Scientist: The starting design is a 66-residue minibinder against ABC-three component system middle component 2, from Curtobacterium.

Target sequence: MRLLGTGLEASLRVMVALDVLQPERHSIDDLMVFDHLCMHSADFDGPESLHPALPLRAADLGARRAQVRTAVELLAHRGLAQLHPAADSIQVMAGLNTRSVVASLRASYLRDYRVRADWVRDGEFISTPERTSATLRDIVSTWSTIEGSIDDSD

Starting binder: SKLLDAVKKILEKYKDDDIPSVMGKVMKAINKYIEEVEEEDVDEEEITEDVLDAIVITFNYLDDQQ

Backbone model:
């Protein structure tokens, strides 16, 4: 299967992430960070990355957060995610049938994503809000390093 | 939609096949659908919804056949 645009691919990745993370409840920011590490795991001493390292800017965080929020909404509408309101966030977990649906899929991309997702879960990168914030700062630091390398003509 | 029609035909034609085999055929039909809609002015969110519907409908149908 050829990689699609961001909407469908992101929805399938988030579904697998929720399956791996269940029964934990996570914010949109948690899932954004989790997904980033899965795609770029080699940057954090994990397995080979699924996606090439590309320079990102602060404006791209908003777009990534929105992509994950849309994915969660589409999944929740179909029972593949559950939404639990909290005081200052919406918490997300896998739906009742999410594991069974994921187990039925045979796409190699999702199997490769699952390997990374297991690694990210085991690393506890999003186990607390403080860990999520620290991990996000590490991600942003990586972007600054990549941006500097690209601008080597100066 | 054209995708859901194709999925229904796959489910009827291959109703005796195992779930992974049928799901593989559904994923192939999804890829073909995506190629076709890229040539049309179709909303990406609508494409995503159609694909997720196809997956869920297929799973529910095959689970009922078990």
């Amino acid at each position: 299967m050829r990689l699609l645009g961001t909407g469908l691919e992101a929805s399938l990745r988030v579904m697998v992430a929720l399956d791996v993370l269940q029964p934990e409840r996570h914010s949109i920011d948690d899932l954004m960070v989790f997904d980033h590490l899965c795609m770029h795991s080699a940057d954090f001493d994990g397995p080979e990355s699924l996606h090439p390292a590309l320079p990102l800017r602060a404006a791209d965080l908003g777009a990534r957060r929105a992509q994950v929020r849309t994915a969660v909404e589409l999944l929740a509408h179909r029972g593949l995610a559950q939404l639990h309101p909290a005081a200052d966030s919406i918490q997300v977990m896998a739906g009742l049938n999410t594991r069974s649906v994921v187990a039925s899929l045979r796409a190699s991309y999702l199997r490769d994503y699952r390997v990374r997702a297991d690694w990210v879960r085991d690393g506890e990168f999003i186990s607390t809000p403080e860990r999520t914030s620290a991990t996000l700062r590490d991600i942003v630091s990586t972007w600054s390093t990549i941006e500097g390398s690209i601008d080597d003509s100066d | 939609s054209k995708l859901l029609d194709a999925v229904k035909k796959i489910l009827e034609k291959y109703k005796d096949d195992d779930i992974p085999s049928v799901m593989g055929k559904v994923m192939k039909a999804i890829n073909k659908y995506i190629e076709e809609v890229e040539e049309e002015d179709v909303d990406e969110e609508e494409i995503t919804e159609d694909v997720l519907d196809a997956i869920v409908i297929t799973f529910n149908y095959l689970d009922d056949q078990q």

How does it sit?

Colleague: Mainly on its second and third helices. Helix 3 runs past the target's Leu8, Leu74, Arg78 and Val101, helix 2 reaches the target's Ser104 to Arg106, and the loop between them meets the target's Thr6 and Gly7. All structures and binding changes here are computed predictions, not measurements.

Scientist: The first variant pairs M27Q with D53V. What do those binder residues touch, and what happens?

Colleague: Met27 rests on the target's Met1, and Asp53 forms a salt bridge with the target's Arg78. The pair is predicted to weaken binding, and no reliable pose emerges. Losing either a nonpolar contact or a charge pair could be responsible.

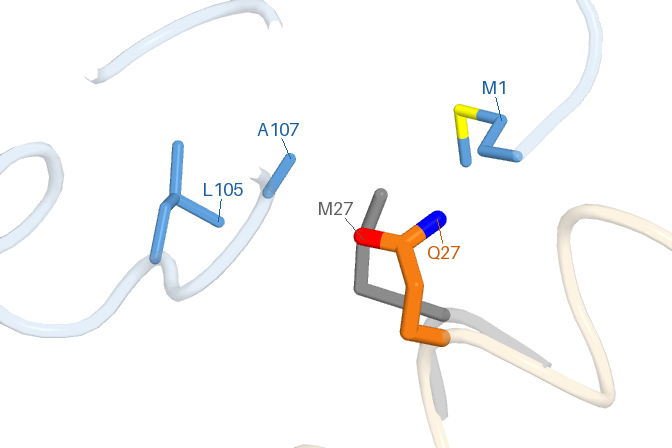
M27Q overlaid on the earlier pose near target Met1, Leu105 and Ala107, with the old side chain gray, the new one orange and target residues blue. These views use one predicted model apiece and draw its polar contacts as dashes; the text follows the consensus of the predictions, so the two can differ.

Scientist: Back on the starting design, what about F59L? The binder's Phe59 lies against the target's Ser100 and Val101.

Colleague: That is expected to hurt, and the binder's placement becomes uncertain. Leucine is still hydrophobic, but it may not cover this patch as a broad, flat ring does.

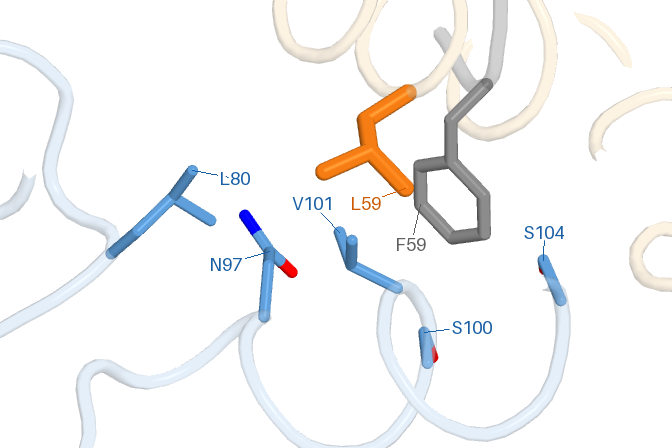
F59L beside target Leu80, Asn97, Ser100, Val101 and Ser104.

Scientist: And T48A with D63N?

Colleague: The binder's Thr48 hydrogen-bonds to the backbone of target Leu8 and touches both Leu8 and Leu74, while Asp63 has no consistent partner. Together the changes are predicted to strengthen binding, so this becomes the running best. Ala48 keeps only the Leu8 packing, and Asn63 stays unengaged. Elsewhere, the binder's Glu44 gains target Thr6 and its Val56 gains target Leu80. Alanine may suit the leucine surface better, though neither change can be credited alone.

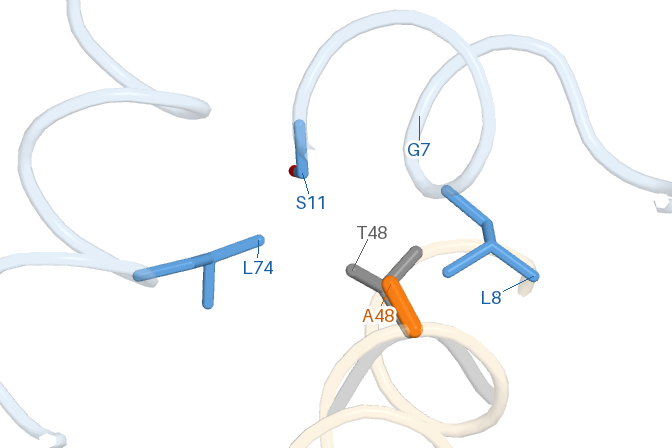
T48A beside target Gly7, Leu8, Ser11 and Leu74.

Scientist: Next comes L52I, where the binder's leucine sits against the target's Leu74 and Arg78.

Colleague: It is expected to reduce affinity, leaving no dependable pose. Isoleucine is the same size but branches nearer the backbone, so shape probably matters here as well as hydrophobicity.

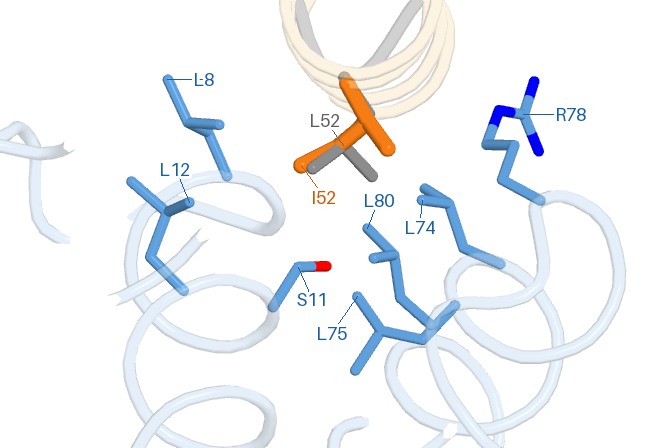
L52I among target residues including Leu8, Leu74, Leu75 and Arg78.

Scientist: What does M23K do? The binder's Met23 contacts the target's Ser104 and Leu105.

Colleague: It is predicted to strengthen binding greatly and is carried forward. Lys23 only grazes the target's Ser100 and Ser104, but the binder shifts. Its Met27 now meets Ser104, and its Asn31 hydrogen-bonds to that serine's backbone and lies against Leu105. The binder's Pro20 lets go of target Arg106, and its Glu44 leaves target Thr6. The gain seems to come from this reseating more than from the lysine's own contacts.

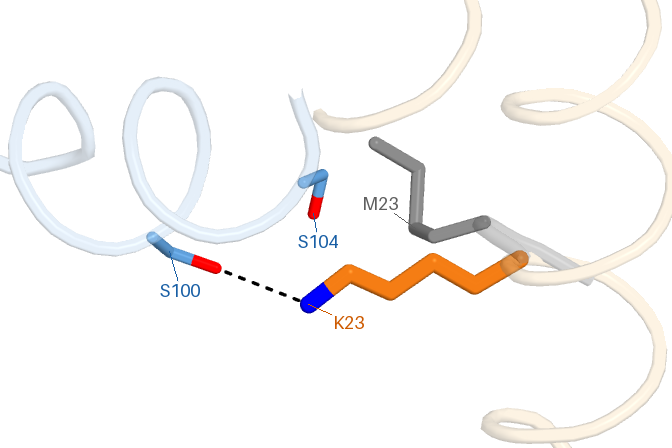
M23K near target Ser100 and Ser104, with the old binder overlaid on the new pose.

Scientist: How about D43R together with I55V?

Colleague: In the running best, Asp43 touches target Thr6 and hydrogen-bonds to the backbone of target Gly7, and Ile55 leans on target Val101. The combination is expected to hurt badly. Arg43 finds no lasting contact, although the neighboring Glu44 takes over both interactions, and Val55 still reaches Val101. The charge reversal, the shorter hydrophobic side chain or both could be costly.

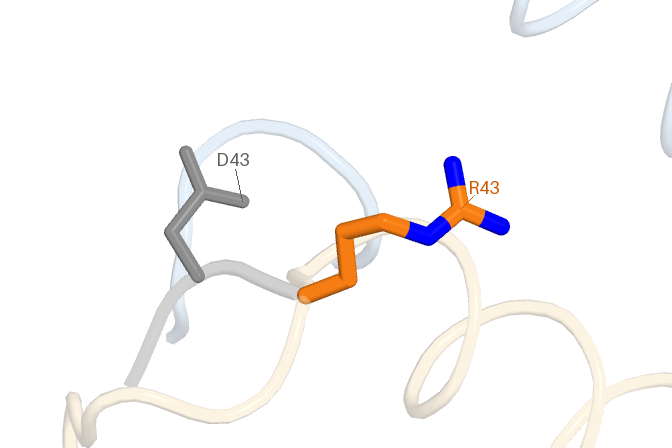
D43R with the old binder overlaid on the new pose, and no target residue close enough to draw.

Scientist: Suppose that same Ile55, on the target's Val101, is changed alone with I55L.

Colleague: That is predicted to be beneficial, giving a new running best. Leu55 touches the target's Leu105 as well as Val101, so its reach likely fills this hydrophobic spot better. The gain comes even though the binder's Glu38 loses its hydrogen bond and packing with target Tyr109, and its Asp43 slips off target Thr6.

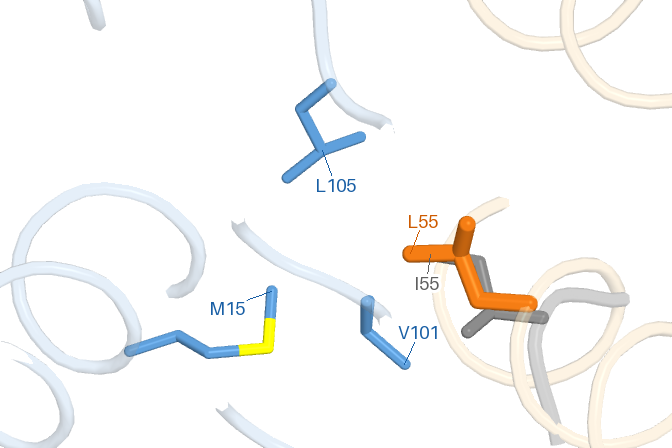
I55L beside target Met15, Val101 and Leu105.

Scientist: The binder's Glu35 has no regular contact with the target. What follows from E35Y?

Colleague: Binding is predicted to weaken sharply, and the complex has no trustworthy pose. The contacts don't explain why. An apparently idle position is not necessarily free to take a bulky ring.

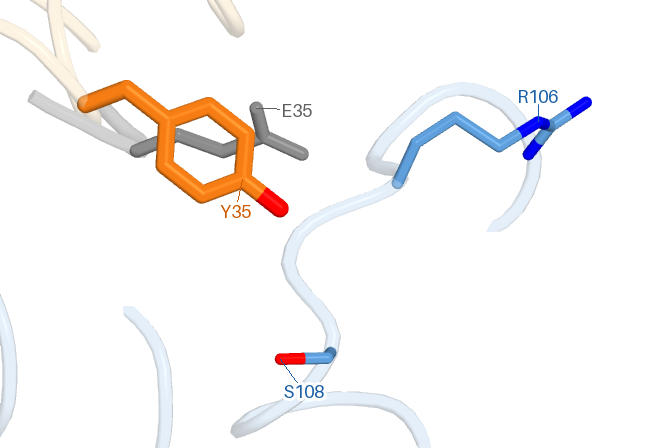
E35Y overlaid on the earlier pose near target Arg106 and Ser108.

Scientist: Val42, in the binder's loop, also lacks a stable partner. What about V42I?

Colleague: It is predicted to be neutral, so the valine stays. Ile42 just brushes the target's Thr6, and one extra carbon probably buries too little surface to matter.

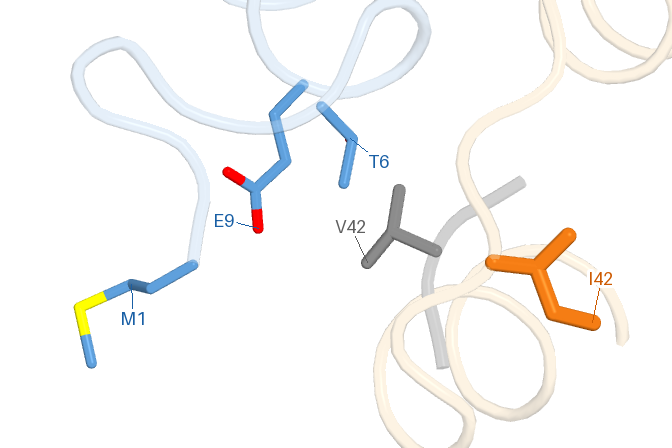
V42I near target Met1, Thr6 and Glu9.

Scientist: And N31W?

Colleague: The binder's Asn31 by now hydrogen-bonds to the backbones of target Ser104 and Arg106, and nestles against Leu105 and Arg106. Replacing it is expected to reduce affinity substantially. Trp31 touches the target's Leu3 and Ala107 instead, and the binder's Ile34 moves from target Leu12 to Leu8. The binder also loses a hydrogen bond from Lys23 to target Ser104 and the salt bridge from Glu49 to target Arg78. A small amide can both donate to and accept from exposed backbone, which the large ring apparently cannot make up for.

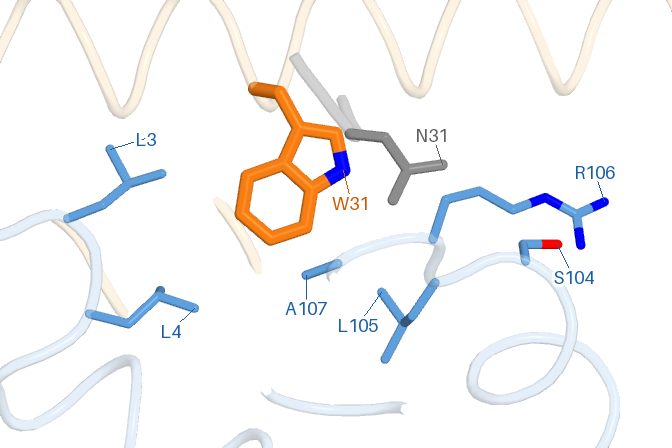
N31W beside target Leu3, Leu4 and Ser104 through Ala107.

Scientist: The binder's Ala48 rests on the target's Leu8. How does A48N fare?

Colleague: It is predicted to be strongly deleterious, with no convincing pose. A polar amide pressed against leucine would likely give up water without finding good hydrogen bonds in return.

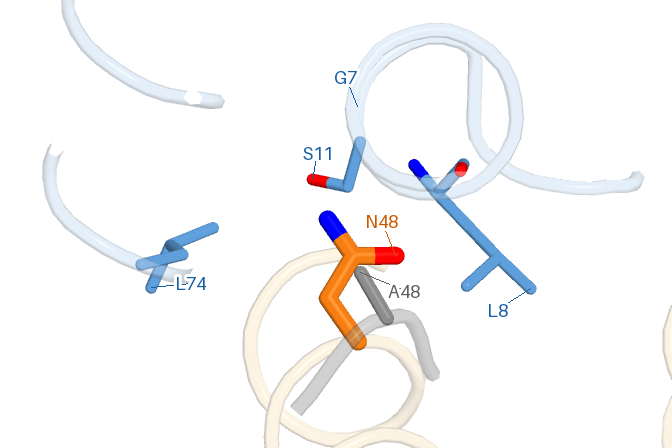
A48N beside target Gly7, Leu8, Ser11 and Leu74.

Scientist: What if I47M is combined with F59L?

Colleague: The binder's Ile47 contacts target Leu8, and its Phe59 still covers target Ser100 and Val101. This variant is expected to hurt a great deal, and its pose is unresolved. F59L alone was already unfavorable in the starting design, so it may account for much of this, and the methionine's share is unknown.

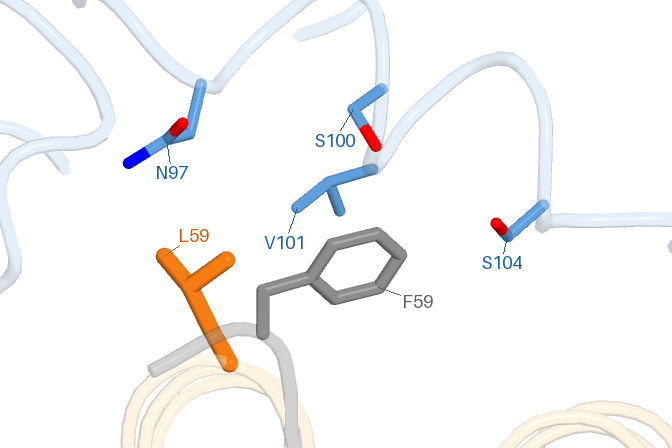
F59L beside target Asn97, Ser100, Val101 and Ser104.

Scientist: Then K23R with F59A. The binder's Lys23 hydrogen-bonds to target Ser104, and Phe59 is as you just described.

Colleague: Together they are predicted to weaken binding severely. Arg23 bonds to the backbone of Ser104 and packs against both that residue and target Arg106, bringing two positive charges close. Ala59 keeps only Val101. The pose moves, costing the binder's Met27 and Asn31 their hold on the target's Ser104 and Leu105. Repulsion and the missing ring are both plausible causes.

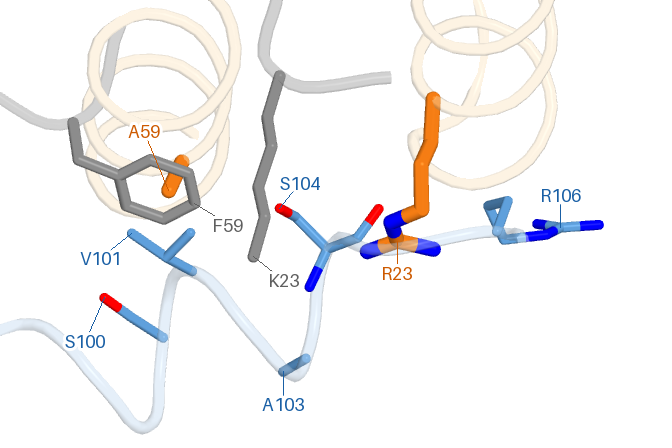
F59A and K23R near target Ser100, Val101, Ala103, Ser104 and Arg106.

Scientist: The binder's Glu38 currently has no persistent target contact. What does E38I bring?

Colleague: It is expected to enhance affinity, and it joins the running best. Ile38 settles against the target's Glu9 and Tyr109. The binder's Glu35 gains a hydrogen bond to the backbone of target Ser108, and its Asp41 forms a salt bridge with target Arg2, though it also nears the like-charged Glu9. Isoleucine probably offers the tyrosine ring a nonpolar surface while removing a negative charge beside Glu9.

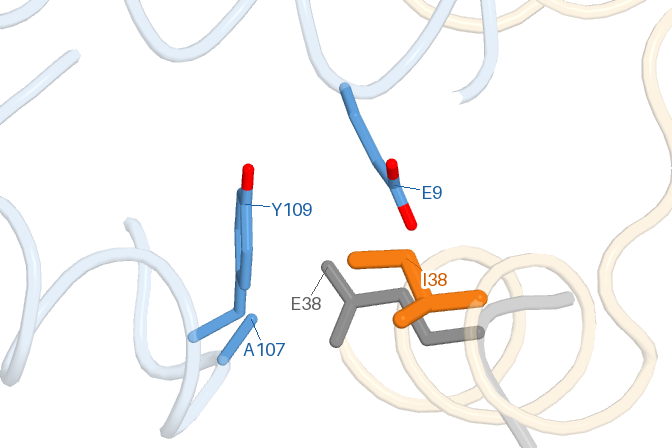
E38I beside target Glu9, Ala107 and Tyr109.

Scientist: What about E49S? The binder's Glu49 lies along the target's Leu74 and Arg78, with a salt bridge to the arginine.

Colleague: Predicted binding is essentially unchanged, and the glutamate is kept. Ser49 hydrogen-bonds to Arg78, which may be enough, particularly with the binder's Asp53 available to pair with that charge.

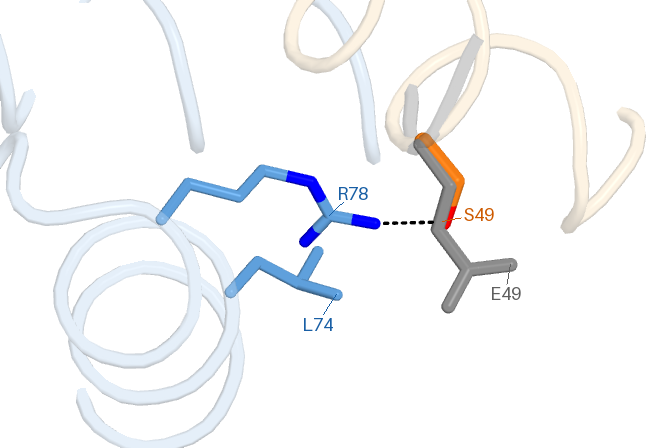
E49S beside target Leu74 and Arg78.

Scientist: And E45Q with N60F?

Colleague: Neither binder residue engages the target consistently in the running best. The pair is predicted to be deleterious. Gln45 skims the target's Thr70 and Leu74, Phe60 lands on its Leu80 and Asn97, and the binder's Phe59 gains target Ser104. However, the binder loses the Lys23 hydrogen bond to Ser104, the Glu49 salt bridge to Arg78 and the Val56 contact with Leu80. The new contacts seem to displace better ones, though the two changes can't be separated.

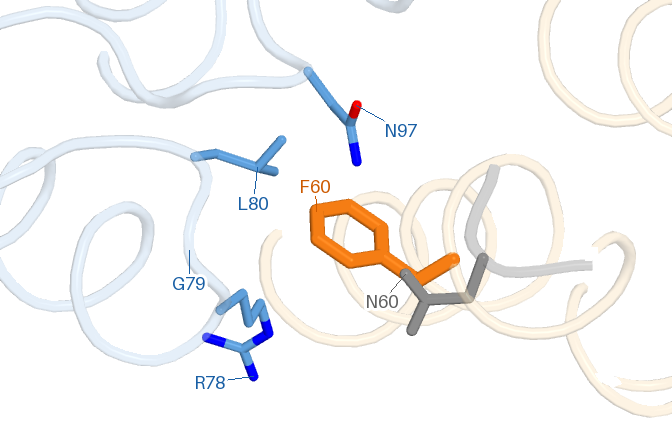
N60F beside target Arg78, Gly79, Leu80 and Asn97.

Scientist: Returning to the binder's Ala48, on the target's Leu8, what does A48I do?

Colleague: It is expected to make little difference, so alanine remains. Ile48 touches the target's Gly7 as well as Leu8, while the binder's Glu49 loses target Leu74. Since isoleucine fits and asparagine is disfavored, polarity looks more important than size here.

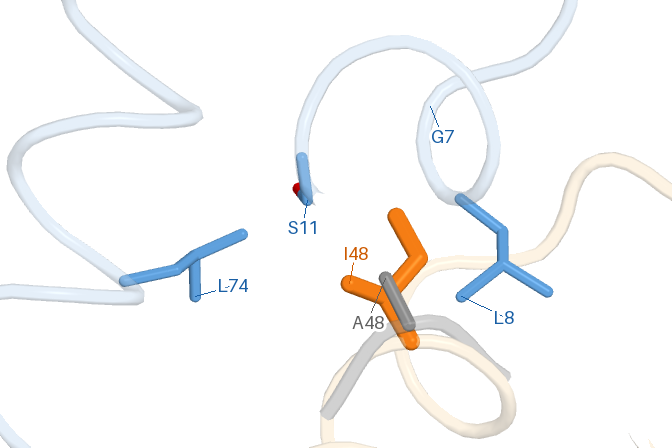
A48I beside target Gly7, Leu8, Ser11 and Leu74.

Scientist: Which design is best overall?

Colleague: The one carrying M23K, E38I, T48A, I55L and D63N. It is predicted to bind far more strongly than the start, with a confidently modelled interface.

Final binder: SKLLDAVKKILEKYKDDDIPSVKGKVMKAINKYIEEVIEEDVDEEEIAEDVLDALVITFNYLNDQQ

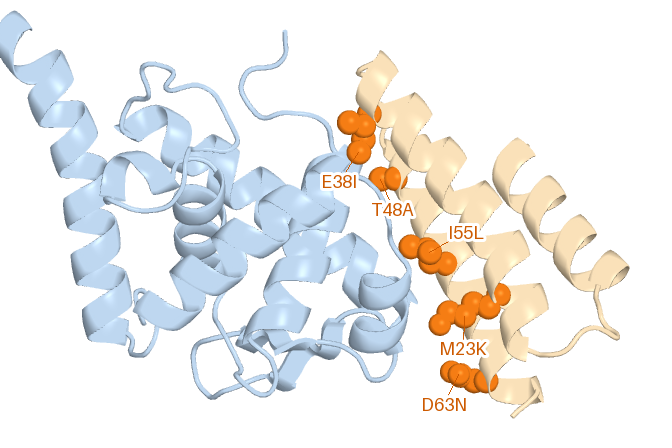
The final complex, with the target pale blue, the binder pale orange and the changed side chains as orange spheres.

Scientist: So what does this target want from a binder?

Colleague: The predictions favor a well-fitted hydrophobic face. The binder's Val37, Ile47, Ala48 and Val51 surround target Leu8, and position 48 accepts alanine or isoleucine. Leucine is preferred to isoleucine at binder 52, against target Leu74, Leu75 and Arg78, and at 55, against target Val101 and Leu105. Binder 59 favors phenylalanine over the target's Ser100 and Val101, and 38 favors isoleucine beside target Tyr109.

Polar contacts frame that face. The binder's Asn31 reads the target backbone at Ser104 and Arg106, and its Lys23 accompanies the favored pose. The binder's Asp41 and Asp43 pair with target Arg2, and its Glu49 and Asp53 with target Arg78, although serine also serves at 49.

The predictions argue against bulky rings at binder 31 and 35, a polar amide at 48 and a smaller side chain at 59. Arginine at 23 or 43, valine at 53 and phenylalanine at 60 also merit caution, though each appears only alongside another change.